# Mutating a minibinder against a Larkinella DUF4177 domain-containing protein

The target was a DUF4177 domain-containing protein from Larkinella.

Target sequence: MMKILSTLFFLFVLTTNATAQLMVNRVDVNSLDVQYCQLVGEYRTWGTKAKVYIDYGQANFQRAAYWELRGIDSLGNYTKRFNTVMQAVNYVEKTGWEVVSFQIMQAPRRSYNRFIYLMRKKQRP

Starting binder: NDDALRFKDQDSFLEEDVDEMEKGLKGAKADPKGASKDSIYDIEDGIEKHRVIAADMAADPNATEESKRFNADLGTRLQRIKGEADALLQ

In silico complex, binder last:
Amino acid sequence: MMKILSTLFFLFVLTTNATAQLMVNRVDVNSLDVQYCQLVGEYRTWGTKAKVYIDYGQANFQRAAYWELRGIDSLGNYTKRFNTVMQAVNYVEKTGWEVVSFQIMQAPRRSYNRFIYLMRKKQRP
Amino acid sequence: NDDALRFKDQDSFLEEDVDEMEKGLKGAKADPKGASKDSIYDIEDGIEKHRVIAADMAADPNATEESKRFNADLGTRLQRIKGEADALLQ
């Protein structure tokens, strides 16, 4: 009885970190051999929500619009855009990433800014 | 399967952006004195970036025929709304 509970607890601890997914363009970034990614957020002048995308070093990043980050609902469908960039930062943090640095830069040829978070994968126990 | 779903997701996200930009233009057309030139320039730049993406997707040999057609139609739509944005800036 007690050995079974200890084994289940150990498996639970191991799987909680391993089952967290960060899905970008149907790729689980957490399954890749990468230690850093950038979260880039914009409050575009024509939009009411934050547009957020992830740069994890994809080979074909010239199609940056494809790398938009959305939440996933209980049915596996993409949710609405995040209300704020910080909402997206908190979402990514819960998938096993931590903020290392933050910067703001003006989006090229735009009147709005990009909010750029360098994220680092948390170390596992 | 995953590739087909990726194209469908990308098409949906791209369309959502175009819908939002067109809605912003309609607001500016309805109140031209209240619309800032900066916001219209932002939309115009966004239209051009999305036009390039839609053209690239329409020509992607690995995309489904549905996605290629959708993006060709989206490119035509983007060209029209670019004309509307240019008119507001003249």
């Amino acid at each position: 009885m007690m050995k079974i509970l200890s084994t289940l607890f150990f498996l639970f601890v191991l799987t909680t970190n391993a089952t967290a997914q960060l899905m970008v363009n149907r790729v689980d970034v957490n399954s890749l051999d990468v230690q850093y990614c950038q979260l880039v957020g914009e409050y575009r002048t024509w939009g009411t929500k934050a547009k957020v995308y992830i740069d994890y070093g994809q080979a074909n990043f010239q199609r940056a619009a494809y790398w938009e980050l959305r939440g996933i609902d209980s049915l596996g469908n993409y949710t609405k855009r995040f209300n704020t960039v910080m909402q997206a930062v908190n979402y990514v943090e819960k998938t096993g990433w931590e903020v290392v640095s933050f910067q703001i830069m003006q989006a090229p040829r735009r009147s709005y800014n990009r909010f750029i978070y360098l994220m680092r994968k948390k170390q596992r126990p | 399967n995953d590739d087909a779903l990726r194209f469908k997701d990308q098409d949906s996200f791209l369309e959502e952006d175009v819908d939002e930009m067109e809605k912003g233009l309609k607001g500016a057309k309805a109140d031209p004195k209240g619309a800032s030139k900066d916001s219209i320039y932002d939309i115009e730049d966004g239209i051009e970036k999305h036009r390039v993406i839609a053209a690239d997707m329409a020509a992607d040999p690995n995309a489904t025929e549905e996605s290629k057609r959708f993006n060709a139609d989206l490119g035509t739509r983007l060209q029209r709304i670019k004309g509307e944005a240019d008119a507001l800036l003249q």

All structures here were predicted, and every verdict on binding was computed from their interfaces rather than measured.

## 1. Methionine 21 to tryptophan

Changing the binder's methionine 21 to tryptophan was predicted to weaken binding, so the starting design remained the reference. Both side chains lay against target Trp46, but binder Asp17 and Glu20 lost their salt bridges to target Arg44. The larger ring may have disturbed the seating of helix 1.

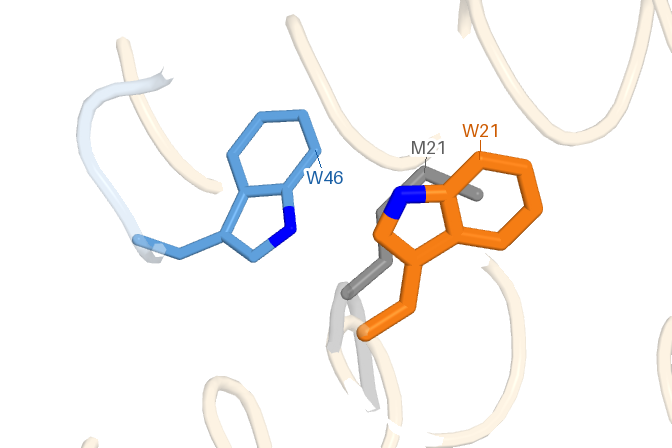
Methionine 21 to tryptophan, with the old side chain in gray, the new one in orange and target Trp46 in blue. In every panel, a dashed line is a polar contact in that particular model; some don't hold up in repeat predictions, and the text doesn't count them.

## 2. Arginine 6 to lysine

Arginine 6 to lysine left predicted binding about the same and was not kept. In helix 1, the arginine had touched target Asn25 and Arg26 and hydrogen-bonded to the Asn25 backbone. Lysine retained only the Arg26 contact, suggesting that the hydrogen bond contributed little.

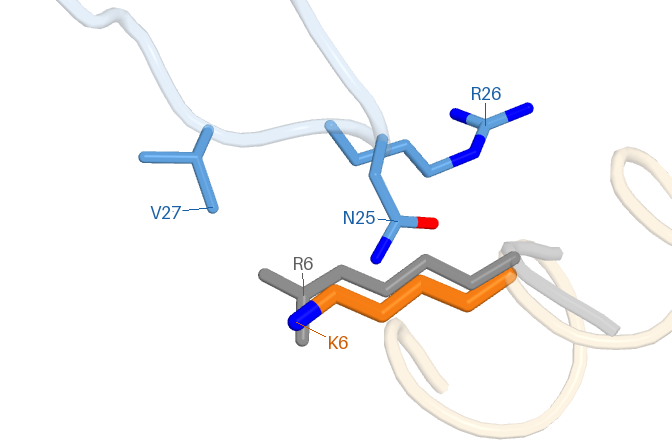
Arginine 6 to lysine, with target Asn25, Arg26 and Val27.

## 3. Positions 9, 13, 20 and 46

Aspartate 9 to alanine, phenylalanine 13 to leucine, glutamate 20 to arginine and glycine 46 to arginine were together strongly disfavored by the calculation. The mutant could not be placed reliably. In the reference, binder Asp9 paired with target Arg26, and Glu20 with target Arg44 and Arg81. Removing acids and adding arginines probably suited this basic surface poorly, though no mutation was isolated.

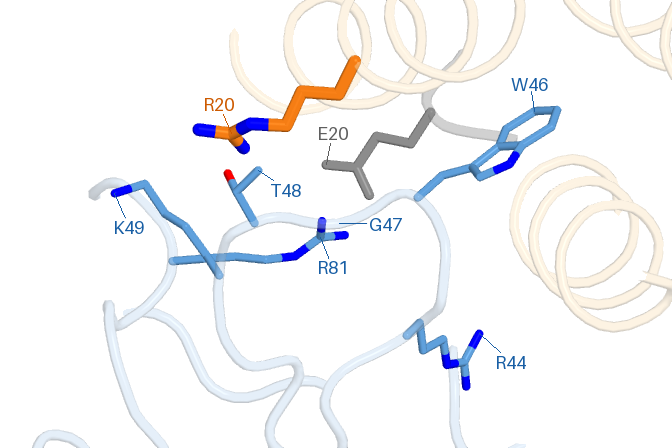
Glutamate 20 to arginine, with target residues including Arg44, Trp46 and Arg81.

## 4. Glutamine 10 to aspartate

With glutamine 10 changed to aspartate, the mutant was predicted to bind more tightly and became the reference. This helix 1 position stayed against target Tyr66 but lost its hydrogen bond to target Asn25. The binder shifted, bringing its Leu25 onto target Trp46 and its Asp38 to target Thr45 and Arg110, while helix 1 gave up its salt bridges to target Arg44. The gain may have come from this repositioning.

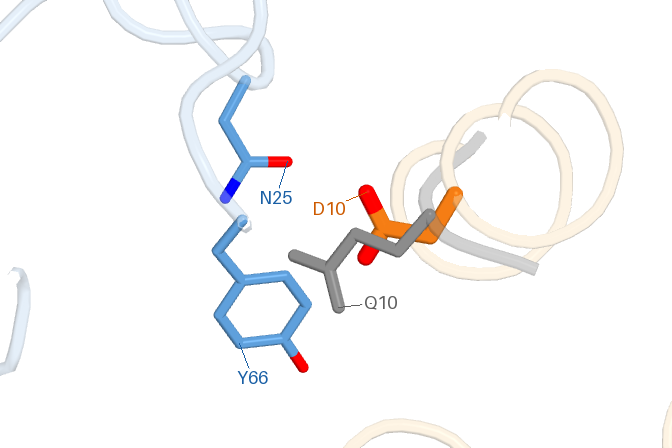
Glutamine 10 to aspartate, with target Asn25 and Tyr66.

## 5. Methionine 21 to phenylalanine

Methionine 21 to phenylalanine made binding much less likely, by the model. The ring still met target Trp46, but the binder moved, and its Leu25 and Asp38 lost their newly acquired contacts. As with tryptophan, an aromatic group here seemed difficult to accommodate.

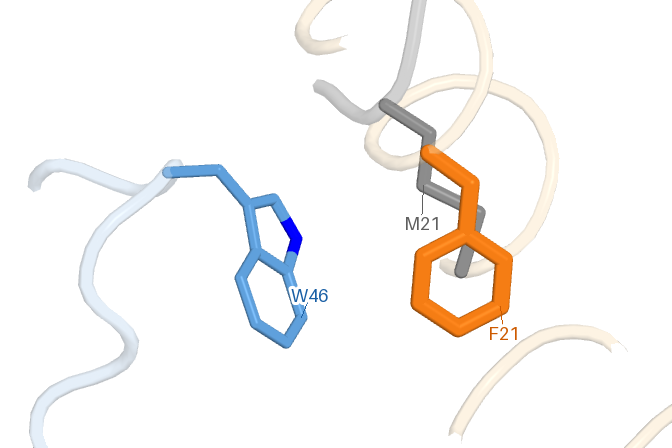
Methionine 21 to phenylalanine, beside target Trp46.

## 6. Alanine 35 to isoleucine

The calculation favored alanine 35 to isoleucine, which was carried forward. The alanine, in a binder loop, had no consistent partner. Isoleucine reached target Trp46, and the backbone of neighboring Gly34 gained a hydrogen bond to the same tryptophan. Covering more of the indole plausibly outweighed the hydrogen bonds lost by binder Asp38 and Ser39.

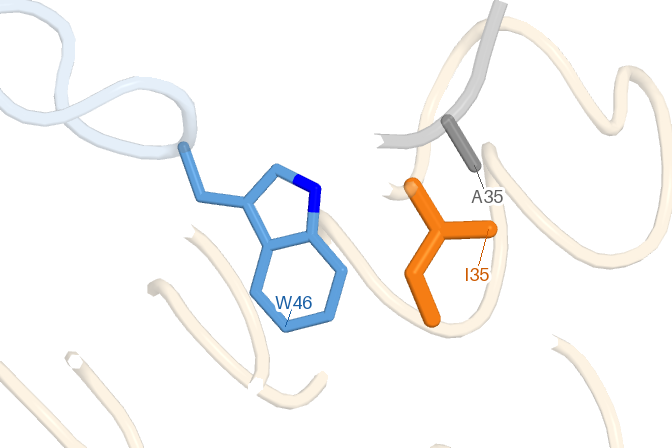
Alanine 35 to isoleucine, beside target Trp46.

## 7. Arginine 6 to lysine, revisited

On the new reference, arginine 6 to lysine again made no appreciable difference to the prediction and was left out. Lysine rested against target Arg26, which arginine had only grazed, but the closer contact apparently added little.

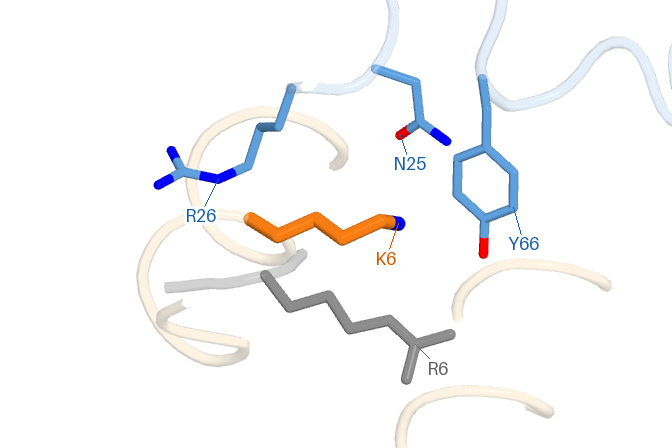
Arginine 6 to lysine, with target Asn25, Arg26 and Tyr66.

## 8. Positions 5, 21, 25 and 41

A mutant combining leucine 5 to glutamate, methionine 21 to tyrosine, leucine 25 to proline and tyrosine 41 to phenylalanine was predicted to bind far more weakly. No dependable arrangement of the complex emerged. Binder Met21 and Leu25 had both covered target Trp46, so another aromatic at 21 and a proline in helix 1 were reasonable, though unproven, suspects.

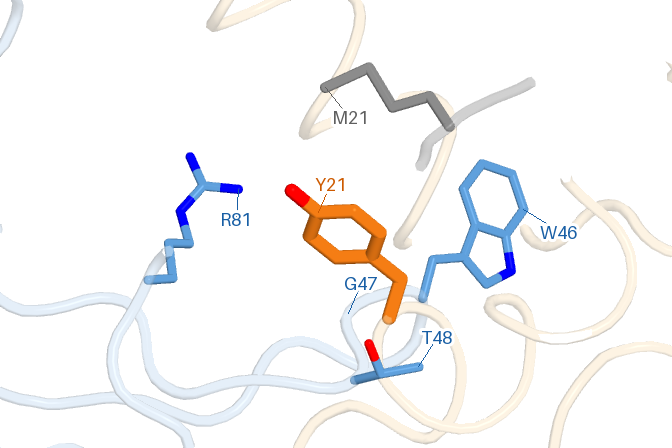
Methionine 21 to tyrosine, overlaid on the reference pose, with target Trp46, Gly47, Thr48 and Arg81.

## 9. Aspartate 10 to alanine

Aspartate 10 to alanine was disfavored by the calculation and set aside. Alanine kept the contact with target Tyr66 and added Trp67, but the binder shifted. Its Leu5 and Arg6 settled against target Arg26, while its Leu25, Gly34 and Ile35 let go of target Trp46. That appeared to be a poor exchange.

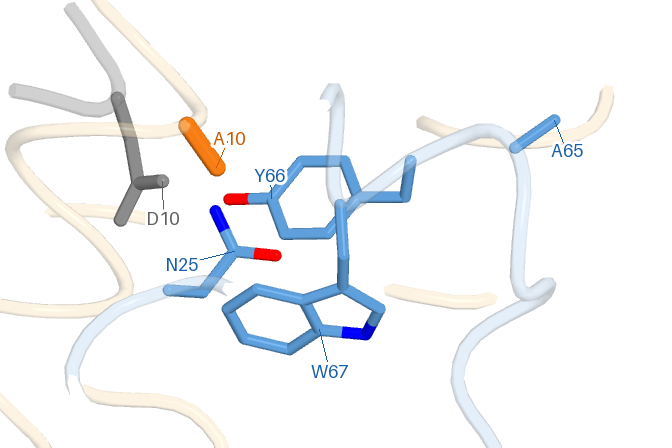
Aspartate 10 to alanine, with target Asn25, Ala65, Tyr66 and Trp67.

## 10. Aspartate 2 to leucine

Predicted binding was essentially unchanged by aspartate 2 to leucine, and the reference stood. At the beginning of helix 1, neither side chain made lasting contact with the target.

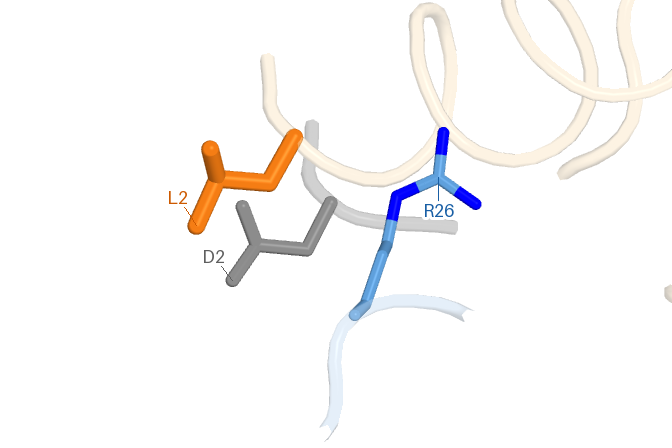
Aspartate 2 to leucine, with target Arg26.

## 11. Positions 10, 11, 36 and 52

Together, aspartate 10 to alanine, aspartate 11 to asparagine, serine 36 to asparagine and valine 52 to glutamine gave tighter predicted binding, and all four entered the reference. In helix 2, valine had leaned on target Arg63, Ala65 and Tyr66. Glutamine stayed against Arg63, bonded to it through its own backbone, and used its amide to hydrogen-bond to the backbone of target Ala64 and Ala65.

Binder Ala10 remained on target Tyr66, whereas Asn11 had no stable partner and Asn36 only brushed target Thr45. Since alanine 10 alone had been disfavored, Gln52 seemed the likeliest contributor, but it was never tested separately.

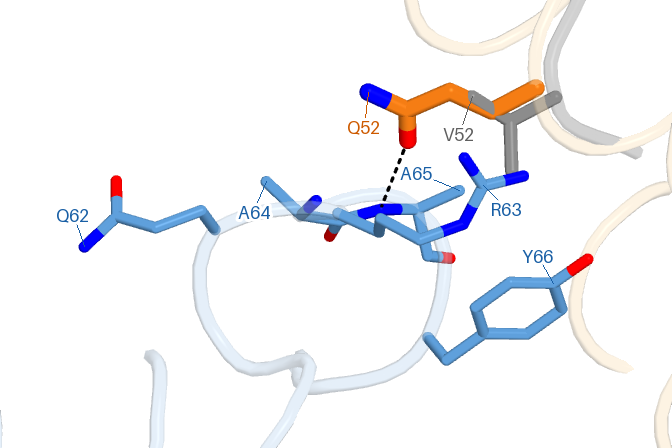
Valine 52 to glutamine, with target Gln62, Arg63, Ala64, Ala65 and Tyr66.

## 12. Tyrosine 41 to phenylalanine

The model was indifferent to tyrosine 41 to phenylalanine, so tyrosine stayed. Either ring on helix 2 lay against target Arg109 and Arg110, and the binder's backbone hydrogen bond to Arg110 persisted. The hydroxyl looked dispensable.

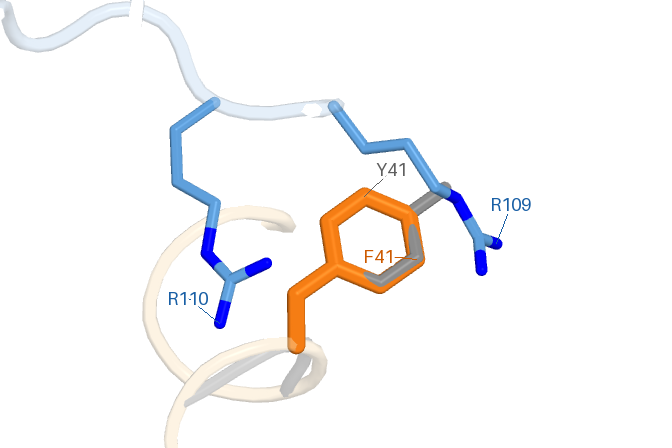
Tyrosine 41 to phenylalanine, with target Arg109 and Arg110.

## 13. Positions 10, 17, 42 and 45

Alanine 10 to histidine, aspartate 17 to proline, aspartate 42 to threonine and aspartate 45 to tyrosine produced a mutant far less likely to bind, by the model. Its position on the target was uncertain. The binder's Asp17 had formed salt bridges with target Lys51 and Arg81, its Asp42 with Arg110, and its Asp45 with Arg44. Losing those charges, putting proline within helix 1, or both could explain the result.

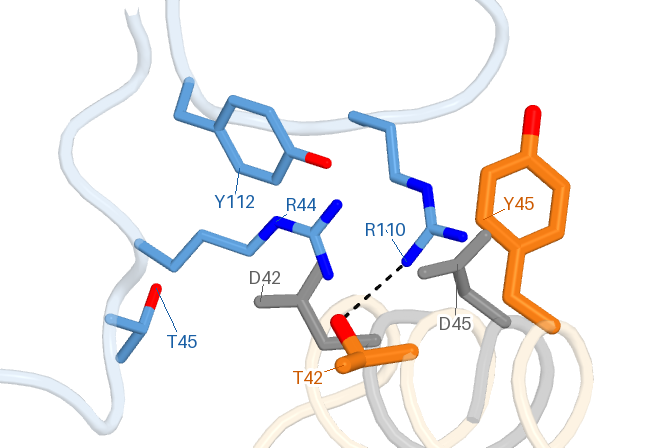
Aspartate 42 to threonine and aspartate 45 to tyrosine, with target Arg44, Thr45, Arg110 and Tyr112.

## 14. Methionine 21 to valine

Methionine 21 to valine was roughly neutral in the calculation and was not adopted. Valine preserved the contact with target Trp46, and binder Glu20 came to touch target Trp46 and Gly47. This supported the idea that position 21 accepted aliphatic side chains more readily than rings.

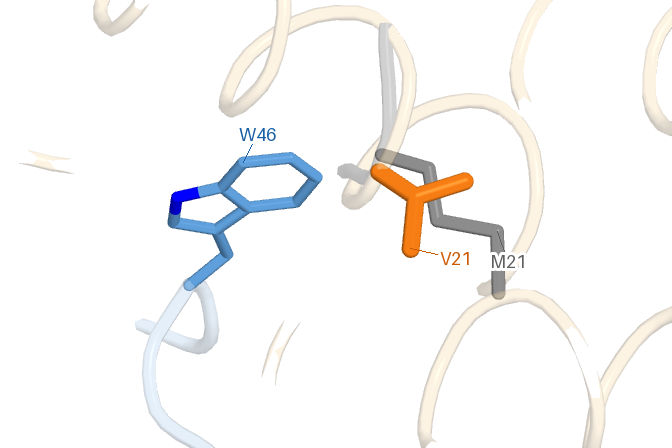
Methionine 21 to valine, beside target Trp46.

## 15. Positions 5, 28, 41 and 42

Combining leucine 5 to phenylalanine, alanine 28 to methionine, tyrosine 41 to histidine and aspartate 42 to glutamate sharply weakened predicted binding. Binder Phe5 stayed on target Arg26 and Met28 reached target Trp46, but His41 lost target Arg109. Glu42 exchanged the salt bridge to target Arg110 for contacts with Thr45 and Trp46, and binder Gly34 lost its hydrogen bond to Trp46. Crowding around the tryptophan was possible, but the contacts did not clearly explain so large a drop.

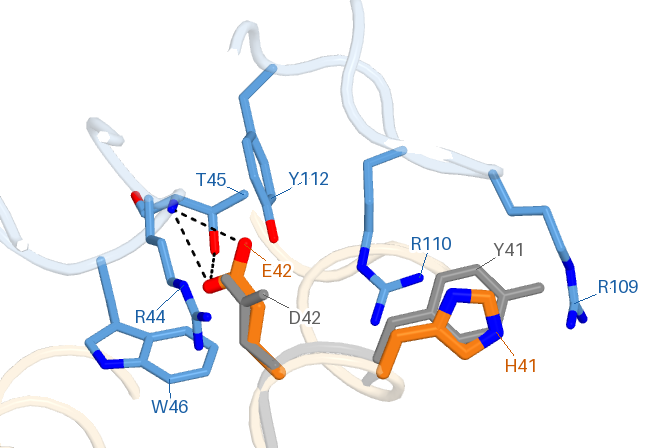
Aspartate 42 to glutamate and tyrosine 41 to histidine, with target residues including Thr45, Trp46, Arg109 and Arg110.

## 16. Aspartate 42 to tyrosine

With aspartate 42 changed to tyrosine, the mutant was about as likely to bind as the reference, by the model, and did not replace it. This helix 2 position lost target Arg110 and Tyr112, stayed against Arg44 and hydrogen-bonded to Lys51. New salt bridges, from binder Glu20 to target Lys51 and binder Asp38 to target Arg44, may have compensated.

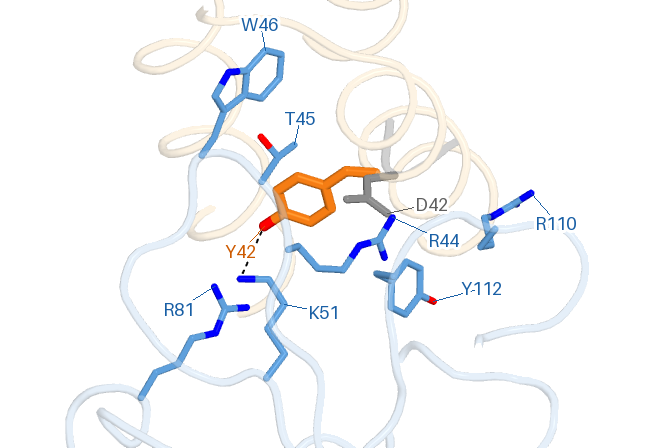
Aspartate 42 to tyrosine, with target residues including Arg44, Lys51, Arg110 and Tyr112.

## 17. Positions 13, 20, 43 and 44

Phenylalanine 13 to leucine, glutamate 20 to lysine, isoleucine 43 to glutamate and glutamate 44 to phenylalanine were, as a set, heavily disfavored by the calculation. Binder Leu13 no longer reached target Tyr78, and Lys20 put a positive charge beside target Arg81, formerly a salt-bridge partner. Binder Glu43 paired with target Arg44 but brought charge against Trp46, while Phe44 found no consistent partner. The binder shifted, and its Gly34 and Ile35 left the tryptophan. Any of these changes could have contributed.

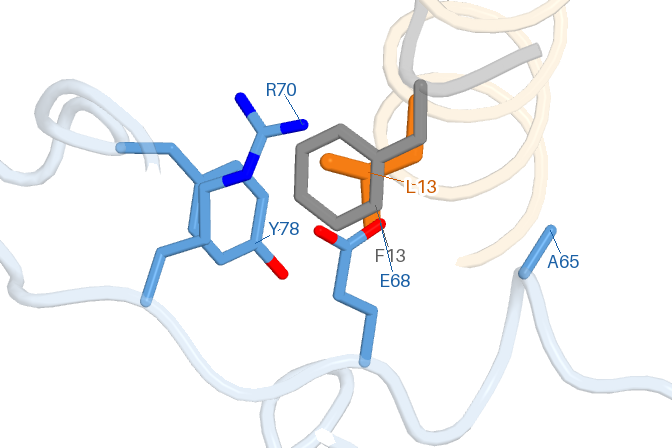
Phenylalanine 13 to leucine, with target Ala65, Glu68, Arg70 and Tyr78.

## The final design and what the target wants

Mutant 11 was the best overall and was predicted to bind far more tightly than the start, with a confidently modelled interface. It carried Ala10, Asn11, Ile35, Asn36 and Gln52.

Final binder: NDDALRFKDANSFLEEDVDEMEKGLKGAKADPKGINKDSIYDIEDGIEKHRQIAADMAADPNATEESKRFNADLGTRLQRIKGEADALLQ

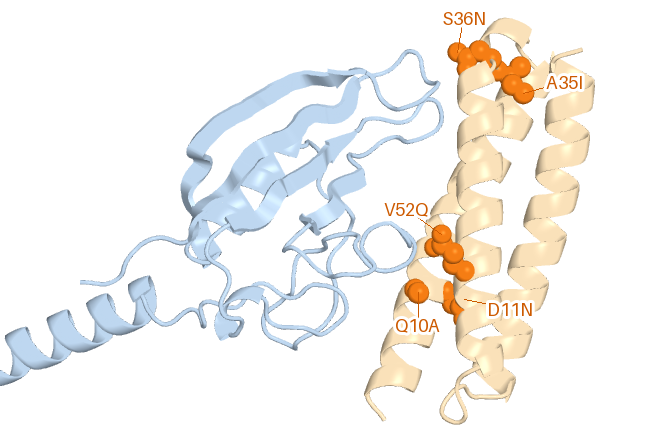
The final complex, with the target in pale blue, the binder in pale orange and side chains that differ from the start as orange spheres.

The predictions favored an aliphatic cradle for target Trp46, built from binder Met21, Leu25, Ile35 and Ile43. They also favored acids facing the target's basic residues: binder Asp9, Glu16, Asp17, Glu20, Asp42, Asp45 and Asp56 all formed salt bridges, although tyrosine could replace Asp42. Binder Phe13 lay across target Glu68, Arg70 and Tyr78, and either tyrosine or phenylalanine at 41 suited target Arg109 and Arg110. An amide at binder position 52, reaching the backbone of target Ala64 and Ala65, belonged to the best combination.

The calculations argued against aromatic rings at binder position 21 and against shifts that drew the binder's loop away from target Trp46. Helical prolines and positive charges facing target Arg81 also looked worth avoiding, though they appeared only alongside other mutations.